The binder covered a mostly helical surface of a bacterial YCII-related domain-containing protein. Proline, alanine, leucine and valine side chains made much of this patch nonpolar, with acidic and basic residues alongside.

Target sequence: MNHYLVLLIRRPQLDPAVVPLHLAYLERLRGEGRVQLSGGFSDKSGGAYLLHAADLAEATALVHQDPAHVSGGWDITVHEWLAH

Starting design, a 94-residue minibinder: SLTPKEKIRKQLLKFAPYMQTIEDIREKAEENPDEEKIEEWIEKTQESIEKGQALAEKKLKELSDPAQRQLVEIAADGIVAGGKRLKAELRKKQ

Binder helix 1 lay along the target from D15 to E27, while helix 3 met target Y25, E27, R28, R30, Q65 and V70. All structures and binding effects here were computed rather than measured, each outcome reflecting how a predicted interface was rated. Every round tested an edit on the current lead, initially the starting design.

## Round 1: R85Y

In the R85Y variant, the predicted bond with the target was far weaker than in the current lead. Binder R85, on helix 3, had formed a salt bridge with target E27 and rested against target R30 despite their like charges. Tyrosine could not supply that bridge, and no reliable binding pose emerged.

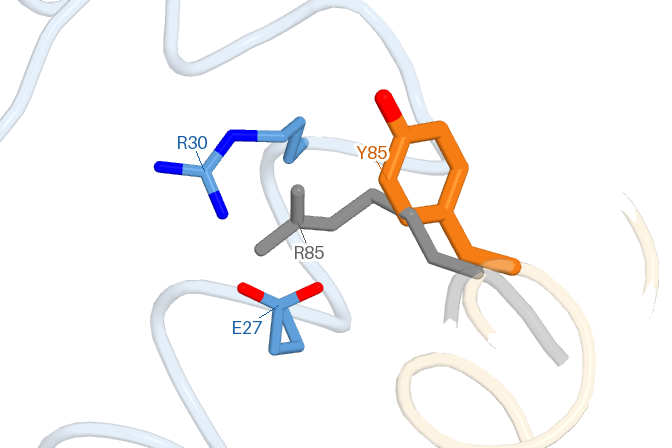
R85Y beside target E27 and R30, with the old side chain gray, the new one orange and target residues blue. Dashes in these pictures mark polar contacts in a single prediction; the text follows the consensus of the predictions, so the two can differ.

## Round 2: R85H

The R85H variant was predicted to bind far less avidly than the current lead. Its placement on the target was uncertain. Histidine, shorter than arginine and mostly neutral, was probably a poor partner for target E27.

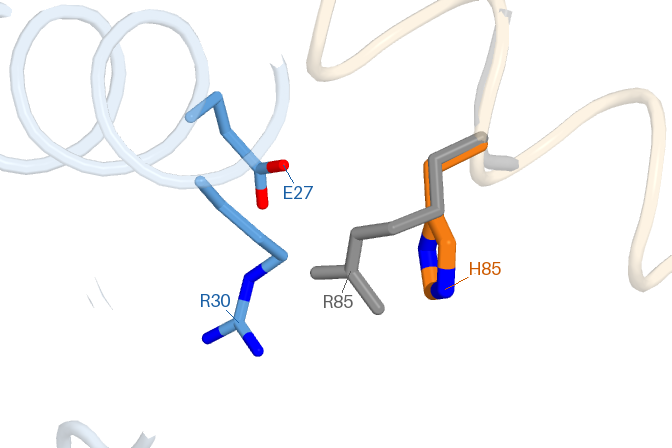
R85H laid onto the earlier design's pose, with target E27 and R30.

## Round 3: A16Y

A16Y gave a binder expected to be far looser than the current lead. Binder A16, on helix 1, had nestled against target P20 and L21. The variant had no dependable pose, perhaps because a rigid aromatic ring could not fit there.

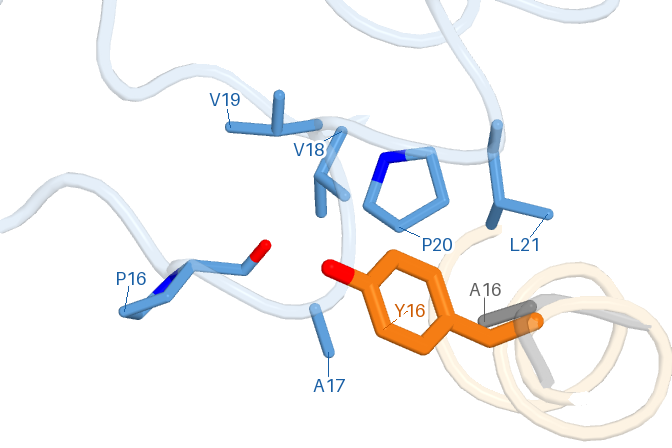
A16Y overlaid on the earlier pose, near target A17, P20 and L21.

## Round 4: G78Q

With G78Q, the modelled bond was much weaker than in the current lead. Binder G78, on helix 3, had only grazed target A24, E27 and R28. No convincing complex formed, suggesting that those light contacts reflected a close backbone approach with no room for glutamine.

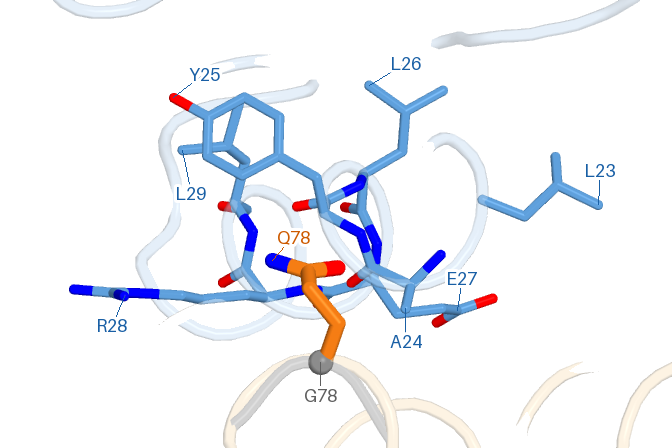
G78Q laid onto the earlier pose, facing target A24, E27 and R28.

## Round 5: G82L

The G82L variant was expected to bind much less avidly than the current lead. Binder G82, one helical turn beyond G78, had just brushed target E27. Leucine may have crowded that glutamate, which formed salt bridges with binder R26 and R85, but the pose was too uncertain to tell.

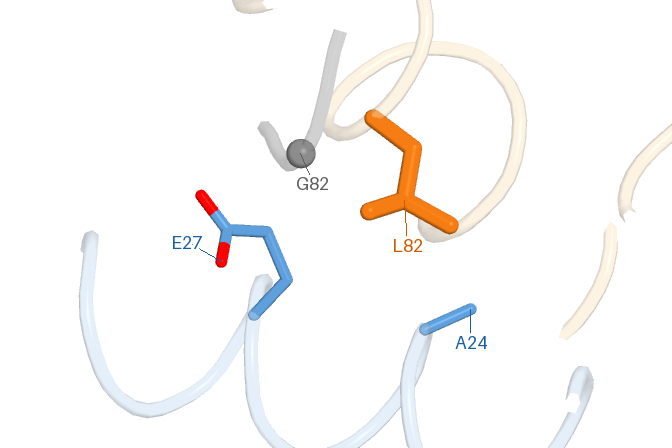
G82L with target A24 and E27.

## Round 6: A81K

A81K left predicted binding on par with the current lead, and was not kept. On helix 3, binder A81 had leaned on target E27, whereas the lysine reached target G31. The position apparently had room for a long, flexible side chain, though the added charge found no salt bridge.

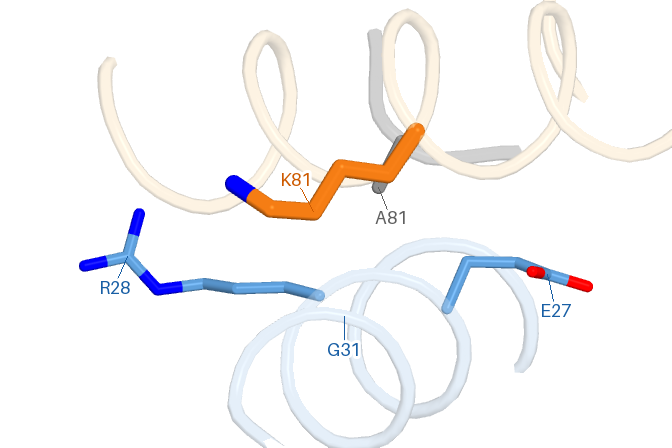
A81K with target E27, R28 and G31.

## Round 7: G82S

In the G82S variant, the computed bond was far weaker than in the current lead. Serine is small and polar, yet substituting it for the glycine beside target E27 left the binder without a credible pose. Leucine's greasiness alone therefore seemed unlikely to explain round 5.

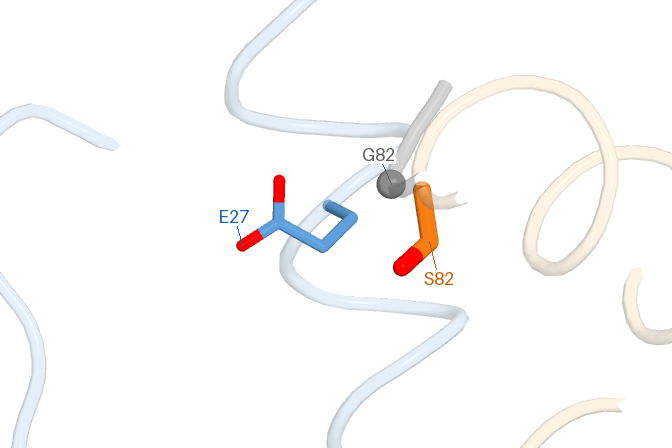
G82S next to target E27.

## Round 8: G82A

The G82A variant was predicted to bind far less avidly than the current lead. Adding just a methyl group near target E27 made the placement unreliable. Together with leucine and serine, this implied that binder position 82 had no space for a side chain.

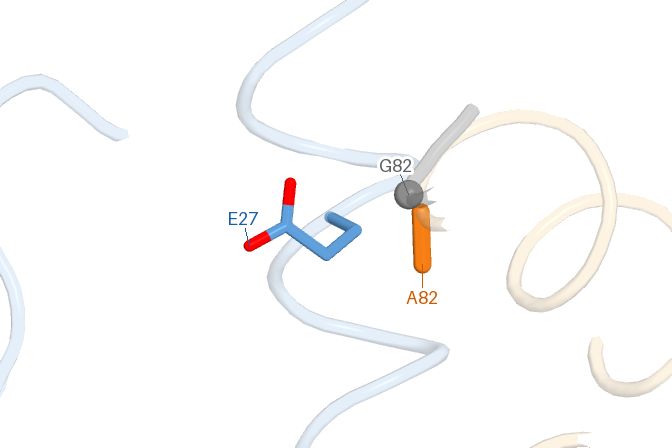
G82A next to target E27.

## Round 9: G78A

G78A produced a binder modelled as much looser than the current lead. As with glutamine, no trustworthy pose was found. Glycine probably let helix 3 lie closer to target A24, E27 and R28 than even alanine allowed.

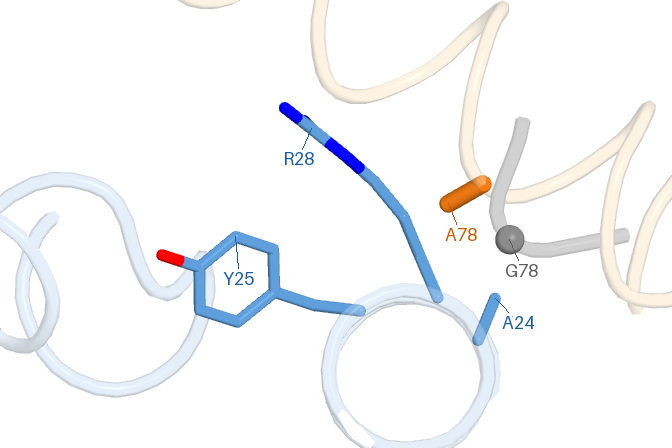
G78A with target A24, Y25 and R28.

## Round 10: Q20W

With Q20W, the predicted bond was far weaker than in the current lead. Binder Q20, on helix 1, had rested on target P20. Tryptophan often stacks well on proline, but this variant could not be placed with confidence, possibly because the ring was too bulky.

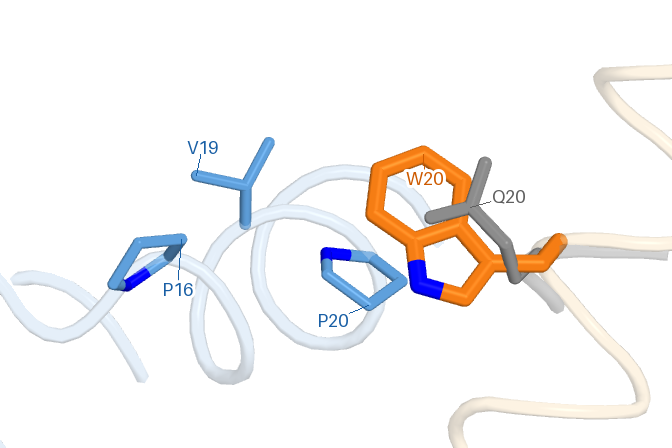
Q20W with target P16, V19 and P20.

## Round 11: M19Q

The M19Q variant was expected to bind much less avidly than the current lead. Binder M19, on helix 1, had covered target P20, L23 and A24. Glutamine kept P20 and A24 but lost L23, and the salt bridge from binder D77 to target R28 also disappeared. A polar amide presumably suited this nonpolar patch less well than methionine.

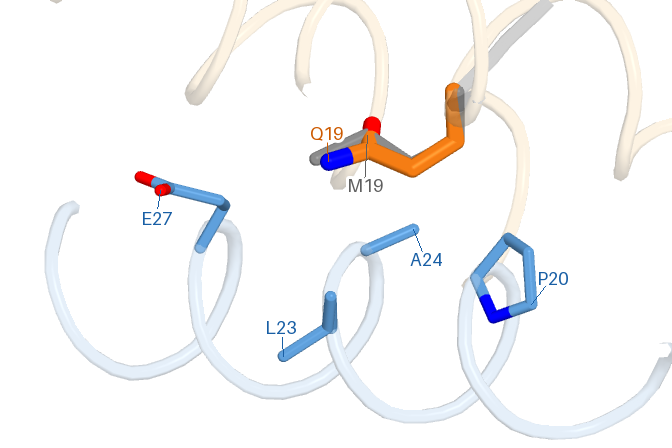
M19Q with target P20, L23, A24 and E27.

## Round 12: I74T

I74T gave a binder predicted to be tighter than the current lead. Binder I74, on helix 3, had sat against target Y25, R28 and Q65. Threonine gave up Q65, retained the others and hydrogen-bonded to R28, while binder L13 gained contact with target L21. A small hydroxyl-bearing residue seemed to suit this partly polar site, and the variant became the current lead.

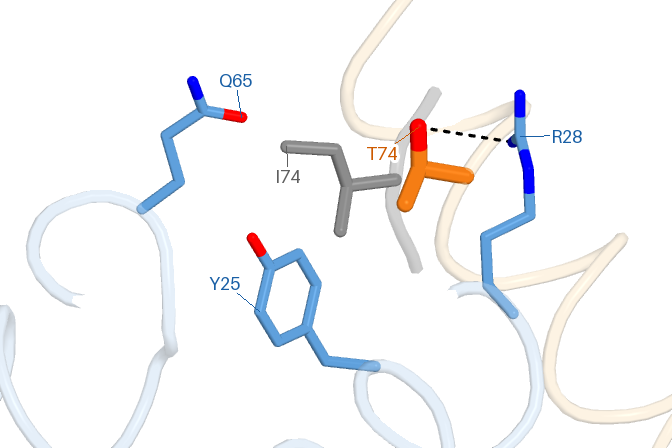
I74T with target Y25, R28 and Q65.

## Round 13: R85G

In the R85G variant, the modelled bond was far weaker than in the current lead. Glycine removed the side chain that had engaged target E27 and R30, and no clear pose remained. As with tyrosine and histidine, losing arginine's charge and reach was the likely cause.

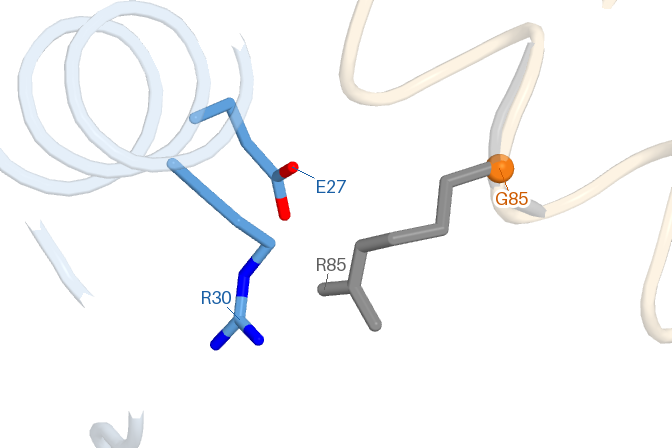
R85G overlaid on the earlier pose, with target E27 and R30.

## Round 14: R9M

The R9M variant was predicted to bind more avidly than the current lead. Binder R9, on helix 1, had formed a salt bridge with target D15 in the starting design, but had no stable contact in the I74T lead. Methionine settled against target V70 and S71, and binder K5 also reached V70. Trading an idle charge for nonpolar packing plausibly explained the gain, and R9M was carried forward with I74T.

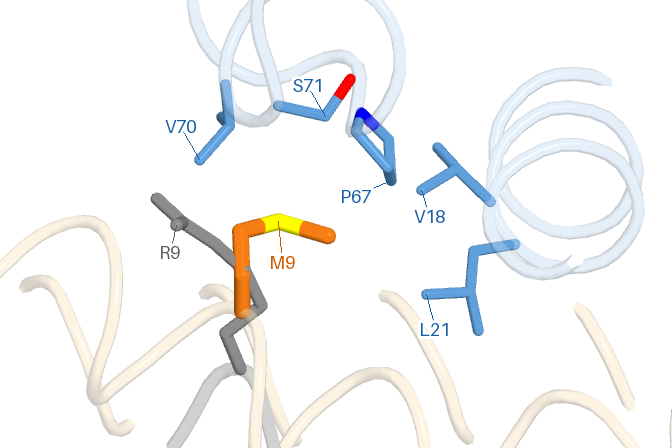
R9M with target V18, L21, P67, V70 and S71.

## Round 15: L71Q

L71Q yielded a binder computed to be tighter than the current lead. By this stage binder L71, on helix 3, only skimmed target Q65. Glutamine hydrogen-bonded to that residue's backbone, which a leucine side chain cannot do, and this probably helped. Binder L12 gained contact with target P67, while binder L13 and A16 lost target V18 and P20, respectively. L71Q joined the current lead.

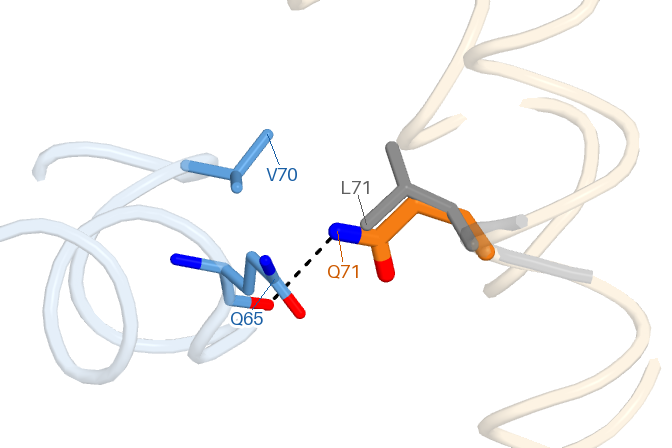
L71Q with target Q65 and V70.

## Round 16: G78K

With G78K, the predicted bond was much weaker than in the current lead. Lysine might have paired with nearby target E27, but the complex had no reliable arrangement. As with glutamine and alanine, the gap beside target A24, E27 and R28 appeared too narrow.

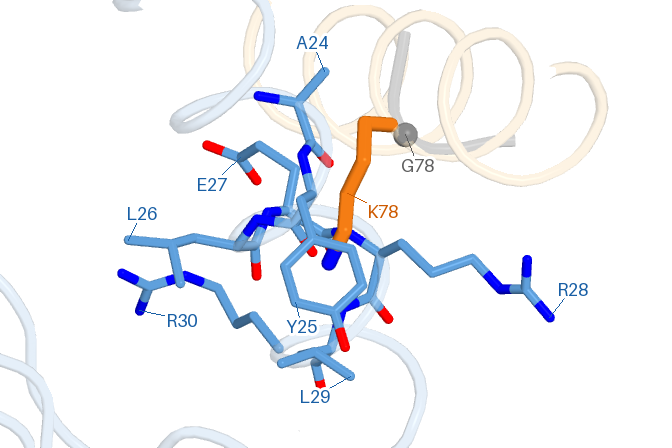
G78K laid onto the earlier pose, facing target A24, E27 and R28.

## Round 17: L13V

The L13V variant was expected to bind about as well as the current lead. Binder L13, on helix 1, had lain against target A17, whereas the shorter valine made only glancing contact with target L21. The leucine's packing seemed to contribute little, and the lead was unchanged.

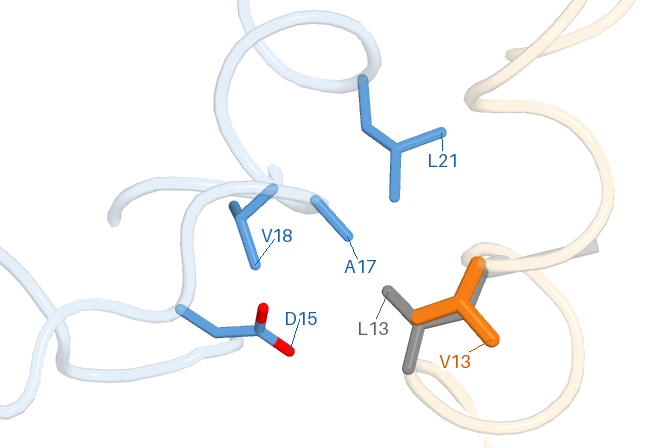
L13V with target D15, A17, V18 and L21.

## Round 18: L13R

L13R left modelled binding on par with the current lead. Arginine exchanged the contact with target A17 for a salt bridge to target D15, and binder L12 picked up target L21. The cost of shedding water from the charges may have offset these gains. The edit was not retained.

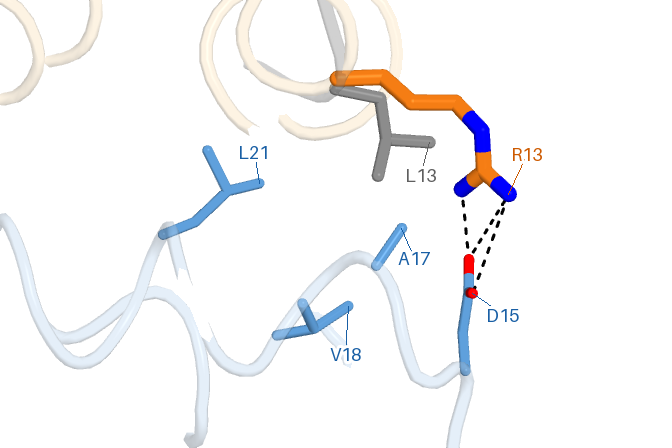
L13R with target D15, A17, V18 and L21.

## Round 19: A16M

In the A16M variant, the predicted bond was about as strong as in the current lead, which stayed in place. Binder A16 had touched target L21, and methionine extended this to A17 and P20. Its flexibility may have let it fit where tyrosine had not, though the contacts did not explain why extra packing brought no benefit.

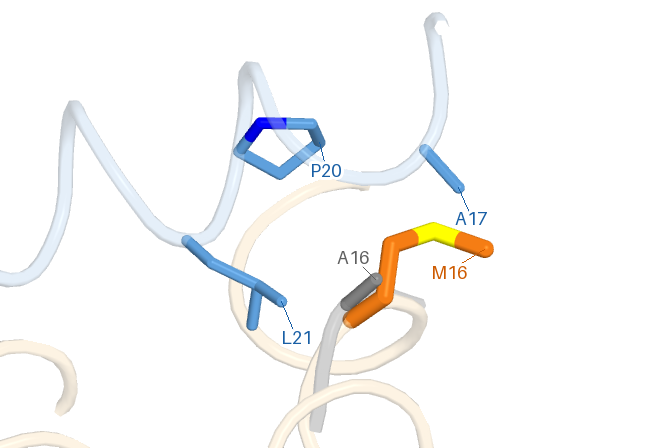
A16M with target A17, P20 and L21.

## The final design and the target's preferences

The best design overall was I74T+R9M+L71Q, which had a confidently modelled interface and ranked far above the start in predicted binding.

Final sequence: SLTPKEKIMKQLLKFAPYMQTIEDIREKAEENPDEEKIEEWIEKTQESIEKGQALAEKKLKELSDPAQRQQVETAADGIVAGGKRLKAELRKKQ

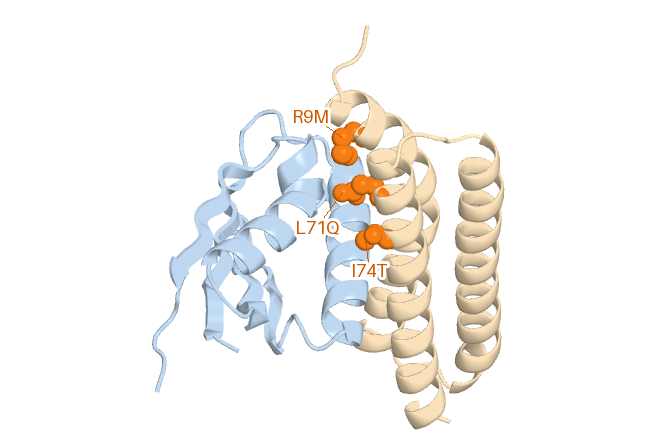
The whole final complex, with the target pale blue, the binder pale orange and side chains that differ from the start as orange spheres.

On binder helix 3, the predictions favored glycine at 78 and 82, where even alanine was costly, and arginine at 85 to pair with target E27. They also favored polar residues with a hydrogen-bond partner: threonine at 74 for target R28, and glutamine at 71 for the backbone of target Q65.

On helix 1, they favored flexible nonpolar side chains, with methionine at 19 over target P20, L23 and A24, and methionine at 9 against target V18, V70 and S71. Binder positions 13 and 81 accepted the substitutions tried without benefit, as position 16 did methionine. The changes to avoid, by these predictions, were any side chain at 78 or 82, large aromatics at 16 or 20, a polar replacement at 19, and loss of the arginine at 85.